# An antibody Fv against an actinomycete deaminase/reductase

The starting design is an antibody Fv that sits across a patch of helices and loops on a deaminase/reductase from Actinomycetes. Every structure and outcome described here is computed, not measured.

Target sequence: MRKLIYYIAVTADGFIADPDGRTDFFPLEGDHMAWLIEHYPETIPGHVRGAIGLAGTGPRVFDTVLLGRSTHQVAVDEGLASGYPHLRQYVVTHRPGDLPAEVGLTASNEDPVTLVRRLKSESSPLDIWLCGGGELAAALVDEVDEFRLKVNPVVIGRGRPLIAGSTGARPLVTHRRIGFDSGVSYVEYTRD

Starting design: VH: QVQLQQPGAELVKPGASVKLSCKASGYTFTSHVINWVKQRPGQGLEWIGNVNPRTGNTNYNEKFKNKATLTVDTSSSTAYMQLSSLTSDDSAFYYCVRAQGFYFPYWGQGTLVTVSA VL: EIVMTQAAPSVPVTPGESVSISCRSSKSFYHQEFHTQLNWFLQRPGQSPQLLIYRVSKRASGVPDRFSGSGSETAFTLRTSRVEAEDVGVYYCMQGLITPLTFGSGTKLELK

Predicted structure:
Amino acid sequence: MRKLIYYIAVTADGFIADPDGRTDFFPLEGDHMAWLIEHYPETIPGHVRGAIGLAGTGPRVFDTVLLGRSTHQVAVDEGLASGYPHLRQYVVTHRPGDLPAEVGLTASNEDPVTLVRRLKSESSPLDIWLCGGGELAAALVDEVDEFRLKVNPVVIGRGRPLIAGSTGARPLVTHRRIGFDSGVSYVEYTRD
Amino acid sequence: QVQLQQPGAELVKPGASVKLSCKASGYTFTSHVINWVKQRPGQGLEWIGNVNPRTGNTNYNEKFKNKATLTVDTSSSTAYMQLSSLTSDDSAFYYCVRAQGFYFPYWGQGTLVTVSA
Amino acid sequence: EIVMTQAAPSVPVTPGESVSISCRSSKSFYHQEFHTQLNWFLQRPGQSPQLLIYRVSKRASGVPDRFSGSGSETAFTLRTSRVEAEDVGVYYCMQGLITPLTFGSGTKLELK
Repeated sequence: MRKLIYYIAVTADGFIADPDGRTDFFPLEGDHMAWLIEHYPETIPGHVRGAIGLAGTGPRVFDTVLLGRSTHQVAVDEGLASGYPHLRQYVVTHRPGDLPAEVGLTASNEDPVTLVRRLKSESSPLDIWLCGGGELAAALVDEVDEFRLKVNPVVIGRGRPLIAGSTGARPLVTHRRIGFDSGVSYVEYTRD
Repeated sequence: QVQLQQPGAELVKPGASVKLSCKASGYTFTSHVINWVKQRPGQGLEWIGNVNPRTGNTNYNEKFKNKATLTVDTSSSTAYMQLSSLTSDDSAFYYCVRAQGFYFPYWGQGTLVTVSA
Repeated sequence: EIVMTQAAPSVPVTPGESVSISCRSSKSFYHQEFHTQLNWFLQRPGQSPQLLIYRVSKRASGVPDRFSGSGSETAFTLRTSRVEAEDVGVYYCMQGLITPLTFGSGTKLELK
């Protein structure tokens, strides 16, 4: 079965965005960017891939991305139909009819756990990217097989948490950790 | 120090092809995208396209898709641009540029291509 | 394609004067993660372009602090205070986010 992997940037104090949804405090420069682009080229938004030499680059880890509605809205606010047209895209929303039809994009009001279990049962050598945000991650917390966190050397004190609204401690095991000269730490956690 | 070395000039005949070189040094060649930029004498700048040296993948401005071919040779840390079916409109300076993500801190000195009968 | 417009083809200046150079895009270009990749270059006579400003307002390494950039959405400004003789040349804006990458037509800064 293929895995659901929560791959996302996070502050040192556990936030994926500020209260207004902004992420401009995550560093864009540094050795971590080259490494992340090399290992996760499919996670770079589709409309910017050409500028940084990713045109025609195949996915390495994920063939499918799962987004909450507010995460998807970022692309819509930029005037795009979707953020990741080079992937199969699932947007979890209570109002799927509010999204225009787009090839490779499915707007789903299905229970996210049911959707994910079906996606995991598909035959593919590649995995499923949980892009965010914190509410969808909370709804899927027991379905996430791995957390791959880009931990940034910044604290913001308030914001949108990595997991919003789930209860109970869930132990994790560190599989891999890479420290970058930029101060970013890449950490892979698996379930205990 | 990052350097991009280009020959200063190329004199070529109409209808021929020319292959311009851009020898990179001072950094890991496969880690940064190489862009090419055209500038006719006394005129503005036009982006031609880029090549990813790690993969060989290219992205072209549609205006140049049938004019320019971008390649790399990683063993010599050299990027190439071949211009085909040359006309007087192709007479220009051609710069290679090493990107830093989305911005262009490092430029070659440029090659002046002169297409003359 | 995003068209970058520099309405002034030249700006005459006296040494020591402050000057602003404008650039407009035909549409906004922004990404929450990568921001607005609006860059400014100076091309001095006989030289290749030199990066001055990237990402709207960030000075490139080695660029004097008399240069600053600002703007948002579709309107951008490069400002240089206390113009020096070495600041003479053609200033280009460029959007670096969405292919094809595009330059403004240039604004020549001339000593008077």

The prefixes H: and L: mark heavy- and light-chain residues, numbered sequentially along each chain rather than by an antibody scheme. Residues without a prefix belong to the target.

The center of the site is a helical stretch running from His47 to Ile52. H:Phe102 of CDR-H3 lies against Val48, Ala51 and Ile52, while L:Leu97, L:Ile98 and L:Thr99 of CDR-L3 cover His47, Val48, Gly50 and Ala51. On one side, CDR-H2 hydrogen-bonds to the target backbone between Gly50 and Ala55, and H:Arg54 forms a salt bridge with Glu38. On the other, CDR-L1 and CDR-L2 meet the loop that carries Thr23, Asp24, Leu28 and Glu29.

Each trial makes a mutation in the reference, the best design so far, and is judged against it. The starting design is the first reference.

## CDR-L1 at Asp24 and Leu28

Trial 1 makes the mutation L:His35Lys, replacing a ring that rests against Asp24 and Leu28. The change is predicted to be harmless but brings no gain, and the reference stands.

The lysine forms a salt bridge with Asp24 and still touches Leu28. Elsewhere, H:Val33 loses Ile52, H:Asn50 loses its hydrogen bond to Ala51, and L:His31 loses His47. These losses may offset the new pair, and an exposed salt bridge is often worth little because both charges are already well served by water.

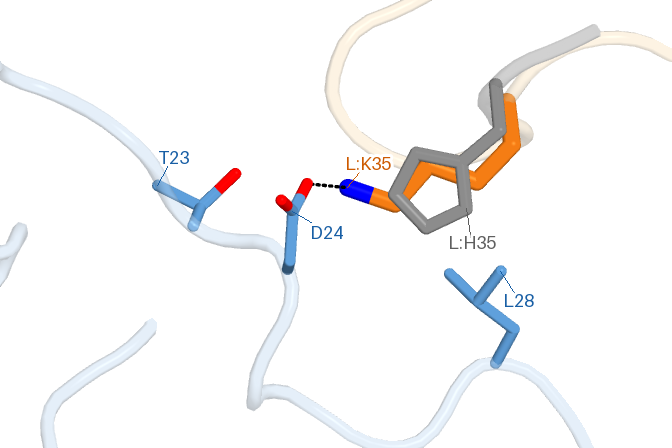
L:His35Lys beside Thr23, Asp24 and Leu28, with the old side chain in gray, the new one in orange and target residues in blue. The close-ups each come from a single predicted structure, whose polar contacts are dashed; a bond that most other predictions lack is treated as absent in the text.

## CDR-H2 along the target backbone

In trial 2, H:Asn50Tyr replaces an asparagine that hydrogen-bonds to the backbone of Gly50 and Ala51. By the model, the mutant is less likely to bind, and it is set aside.

The tyrosine bonds to the backbone of Gly50, Gly53 and Ala55 and lies against both glycines, and H:Asn59 and L:His31 pick up contacts too. However, the bond to Ala51 disappears, H:Val33 leaves Ile52, and H:Asn52 no longer packs against Gly53. The large ring probably disturbs a close fit that the short amide allows.

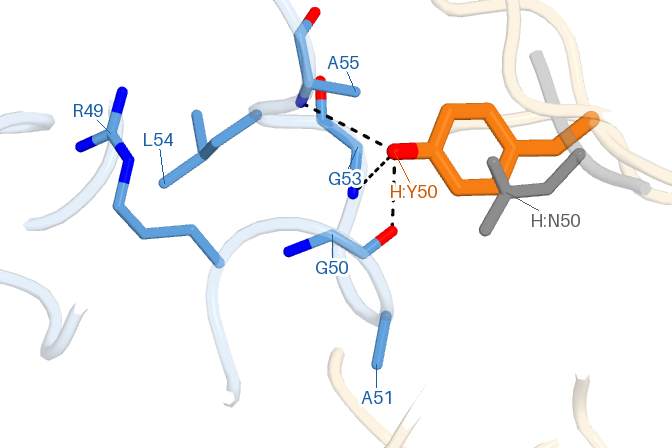
H:Asn50Tyr with Arg49, Gly50, Ala51, Gly53, Leu54 and Ala55.

Trial 3 tests H:Asn57Val, farther along the same loop, where the asparagine hydrogen-bonds to the backbone of Ala55. The mutation is predicted to be tolerated, with no advantage, so asparagine stays.

Valine cannot make that bond and instead rests on Ala55. L:Gln32 also loses its bond to Gly21. The nonpolar contact may compensate, or the original bond may contribute little.

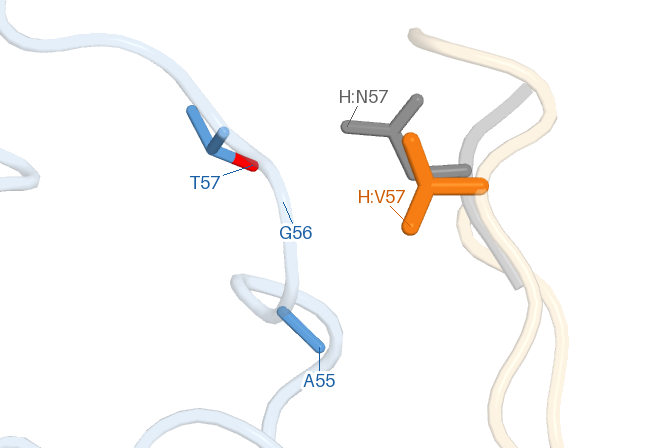
H:Asn57Val near Ala55, Gly56 and Thr57.

## CDR-H3 and the target helices

Trial 4 introduces H:Gly101Leu at a glycine that only grazes Ala51 and Ile52. The resulting design is more likely to bind, by the model, and becomes the reference.

The leucine reaches Ile37 on a target helix, and L:Phe34 gains contact with Leu28. Glycine has no side chain to offer this nonpolar surface, so the likely benefit is the burial of hydrophobic area previously left uncovered. Leucine may also make the loop less flexible.

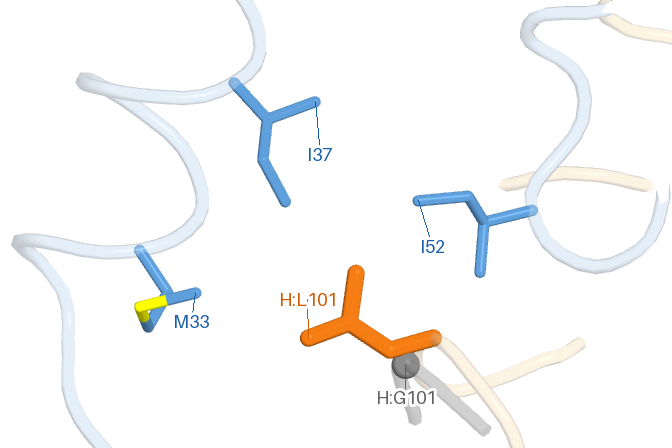
H:Gly101Leu with Met33, Ile37 and Ile52.

## The rim of the interface

Trial 5 repeats L:His35Lys, now with H:Leu101 in place and the histidine still against Asp24 and Leu28. Again the mutation is predicted to be harmless without helping, and it is not kept.

The salt bridge to Asp24 forms once more, but both this position and L:Phe34 lose contact with Leu28. In neither background does the added charge pair yield a net predicted gain.

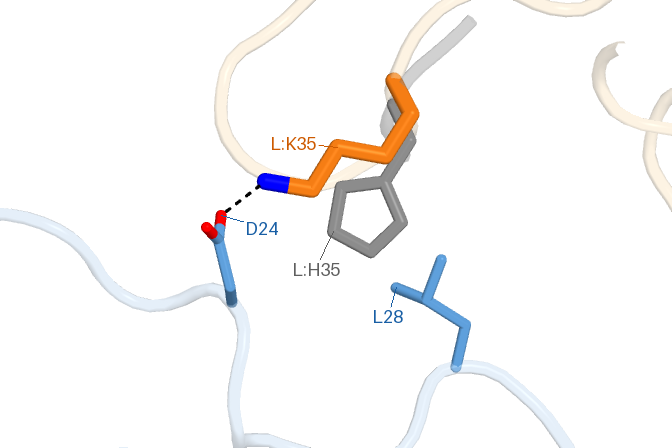
L:His35Lys next to Asp24 and Leu28.

Trial 6 returns to the asparagine that bonds to the Ala55 backbone, this time with H:Asn57Phe. The model finds binding about as likely as before, and the reference is unchanged.

The ring lies on Gly56 and Thr57. Since an amide, a small branched group and an aromatic ring all fare alike, this position appears to make few chemical demands.

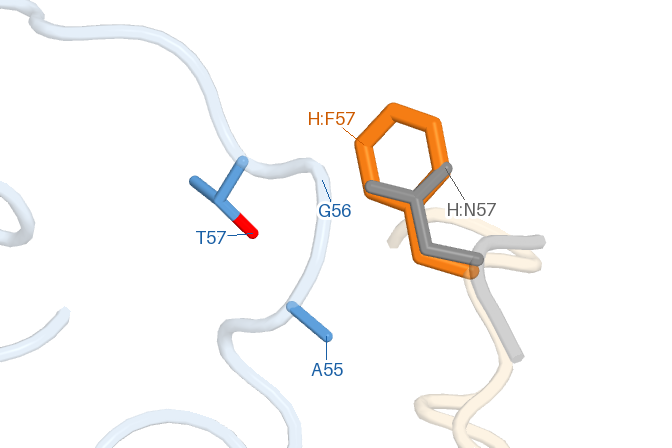
H:Asn57Phe alongside Ala55, Gly56 and Thr57.

In trial 7, L:Glu33Trp replaces a CDR-L1 glutamate that has only fleeting contact with Thr23 and Leu28. The prediction is that tryptophan is tolerated, no more, so glutamate remains.

The indole reaches Ala9, Thr23 and Phe26. Such packing looks attractive, and the contacts do not explain why it brings no benefit.

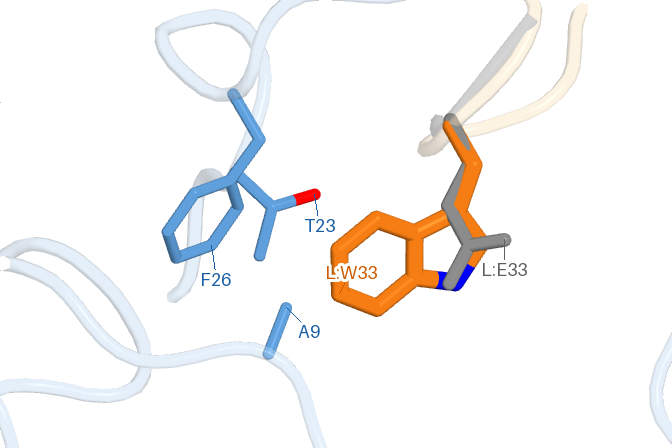
L:Glu33Trp with Ala9, Thr23 and Phe26.

Trial 8 makes H:Thr55Val at a CDR-H2 position with no lasting contact to the target. This mutation is predicted to be neutral and is not carried forward.

Valine makes no lasting contact either. Exchanging a hydroxyl for a methyl preserves the shape of the side chain, and the target is probably too distant to sense the difference.

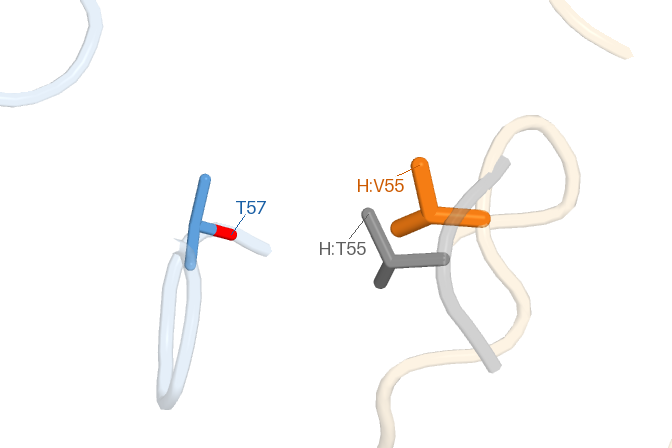
H:Thr55Val and the target's Thr57.

## CDR-L2 and CDR-L3

Trial 9, L:Arg55Ile, removes a CDR-L2 arginine that lies against Leu28 and forms a salt bridge with Glu29. The substitution is predicted to be harmless, though no improvement, and arginine is retained.

Isoleucine keeps the Leu28 contact and gives up the salt bridge. L:Tyr54 now hydrogen-bonds to Glu29, while L:Phe34 loses Leu28. The charge pair thus seems dispensable, perhaps because the tyrosine supplies another polar partner.

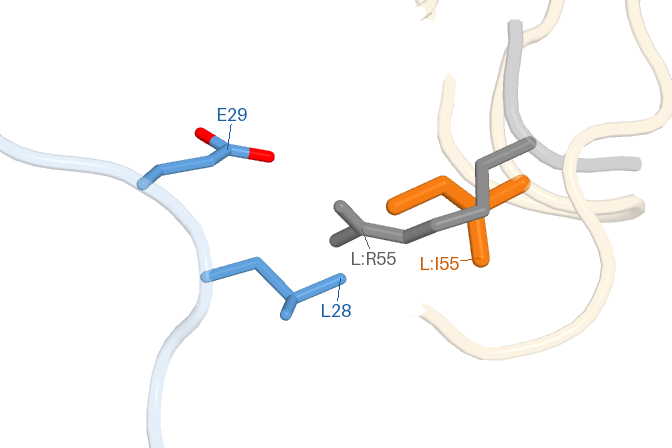
L:Arg55Ile beside Leu28 and Glu29.

Trial 10 moves to CDR-L3 with L:Leu101Met, where the leucine scarcely reaches Ala51. By the model, the design is neither more nor less likely to bind, and the reference holds.

The longer methionine does settle against Ala51. An alanine offers little surface, however, and the extra burial is presumably too small to matter.

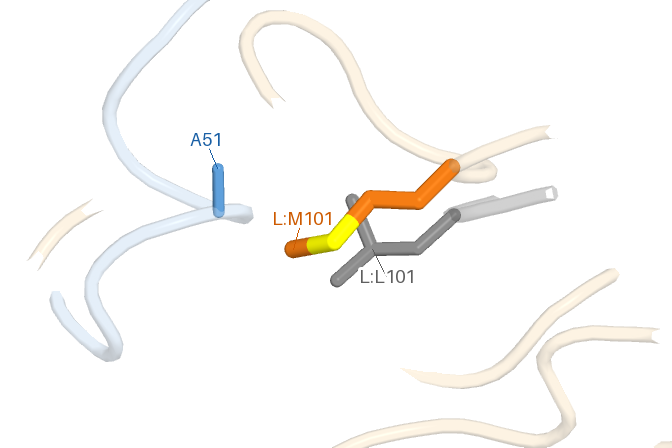
L:Leu101Met near Ala51.

## CDR-H1 and the light-chain framework

In trial 11, H:Val33His replaces a CDR-H1 valine that, in the current reference, rests on Gly53. The mutation is predicted to be damaging and is dropped.

The histidine hydrogen-bonds to the backbone of Ala51 and Ile52 and packs against Ile52 and Gly53. H:Arg54 regains its salt bridge with Glu38, and L:Leu101 touches Ala51. These gains do not account for the outcome. One possibility is that burying a larger, polar ring so near the backbone costs more than its bonds return.

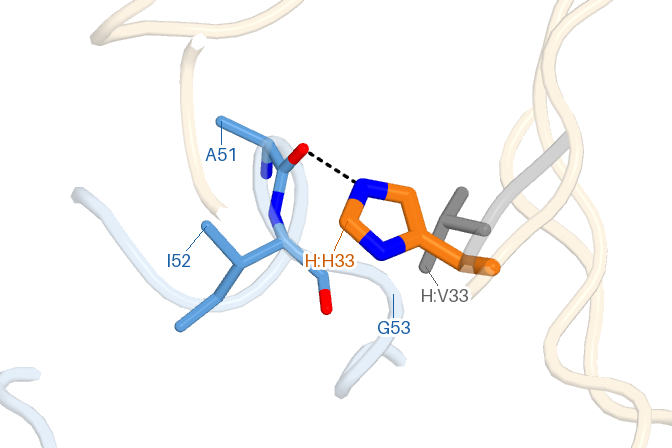
H:Val33His with Ala51, Ile52 and Gly53.

Trial 12 tests L:Tyr54Phe, at a framework tyrosine that just brushes Glu29. Removing the hydroxyl is predicted to be tolerated but not advantageous, so tyrosine stays.

Phenylalanine is equally marginal to Glu29. With L:Arg55 present to pair with that glutamate, the hydroxyl apparently has little to do.

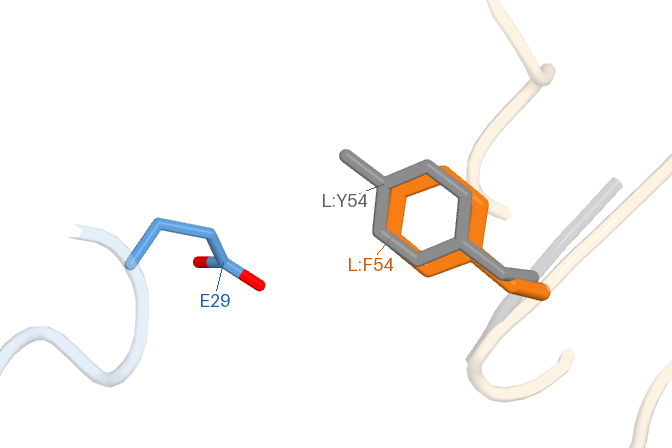
L:Tyr54Phe next to Glu29.

## CDR-L1 around Pro45, His47 and Val48

Trial 13 makes L:His31Ser, shortening a side chain that packs against Pro45 and His47. The mutation is predicted to be helpful, and this design becomes the reference.

Serine itself makes only glancing contact with Pro45, His47, Val48 and Glu78. Its neighbor L:Tyr30, however, now forms a backbone hydrogen bond to His47 and packs against Glu78. The benefit is probably indirect, with the smaller side chain leaving room for the loop to settle against the target.

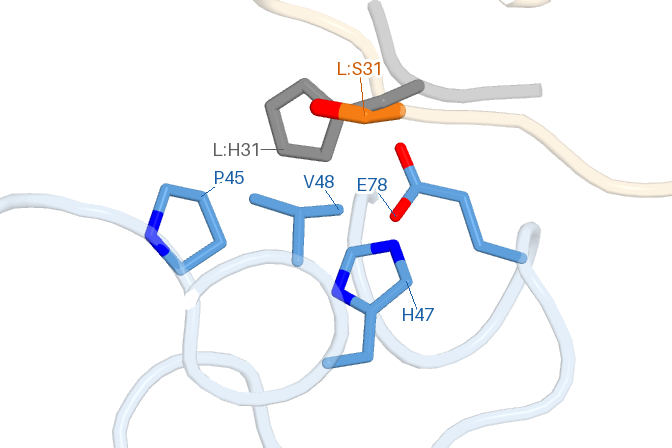
L:His31Ser with Pro45, His47, Val48 and Glu78.

Trial 14, L:Phe34Tyr, adds a hydroxyl to the ring nestled among Leu28, Met33, Ile44 and Val48. The model predicts a harmless change with no benefit, and phenylalanine is kept.

Tyrosine touches the same residues and gains no hydrogen bond, while H:Leu101 loses contact with Ile37. The aromatic ring common to both side chains seems to be what this hydrophobic patch uses.

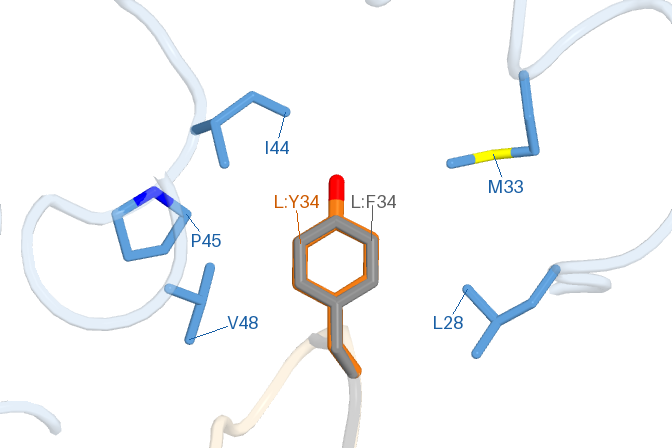
L:Phe34Tyr among Leu28, Met33, Ile44, Pro45 and Val48.

## The resulting complex

The best design overall is that of trial 13, which carries H:Gly101Leu and L:His31Ser. By the model it is far more likely to bind than the starting design, and its interface is predicted with confidence.

Final design: VH: QVQLQQPGAELVKPGASVKLSCKASGYTFTSHVINWVKQRPGQGLEWIGNVNPRTGNTNYNEKFKNKATLTVDTSSSTAYMQLSSLTSDDSAFYYCVRAQLFYFPYWGQGTLVTVSA VL: EIVMTQAAPSVPVTPGESVSISCRSSKSFYSQEFHTQLNWFLQRPGQSPQLLIYRVSKRASGVPDRFSGSGSETAFTLRTSRVEAEDVGVYYCMQGLITPLTFGSGTKLELK

Here H:Leu101 covers both Met33 and Ile37, and L:Gln32 hydrogen-bonds to Gly21, Thr23 and Glu78. H:Arg54 lacks its original salt bridge and lies near the like-charged Arg60, a possible liability that no trial addresses.

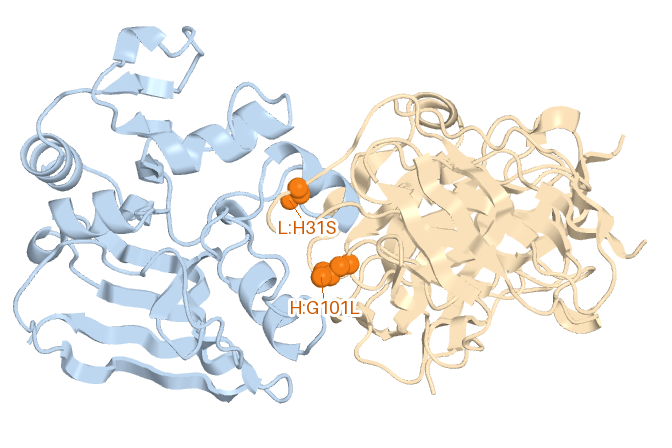
The whole final complex, with the target in pale blue, the binder in pale orange and the side chains that differ from the start as orange spheres.

## What the target asks of a binder

The predictions favor hydrophobic coverage of the target's nonpolar surface: leucine at H:101 against Met33 and Ile37, and an aromatic ring at L:34 against Leu28, Met33, Ile44 and Val48. H:Phe102 and L:Leu97 to L:Thr99 cover the central helix in both the starting and final models, although their importance is not tested by mutation.

Where the binder comes close to the target, the predictions favor compact side chains. Serine at L:31 appears to let L:Tyr30 reach His47 and Glu78, while asparagine at H:50 and valine at H:33 suit the stretch from Gly50 to Gly53. Bulky rings are best avoided at these positions, even when they add hydrogen bonds.

The rim is more permissive. The substitutions tried at H:55, H:57, L:33, L:35, L:54, L:55 and L:101 all leave predicted binding about the same. The predictions therefore favor filling the nonpolar gap at Ile37 and making room near His47 over adding salt bridges or packing at the edges.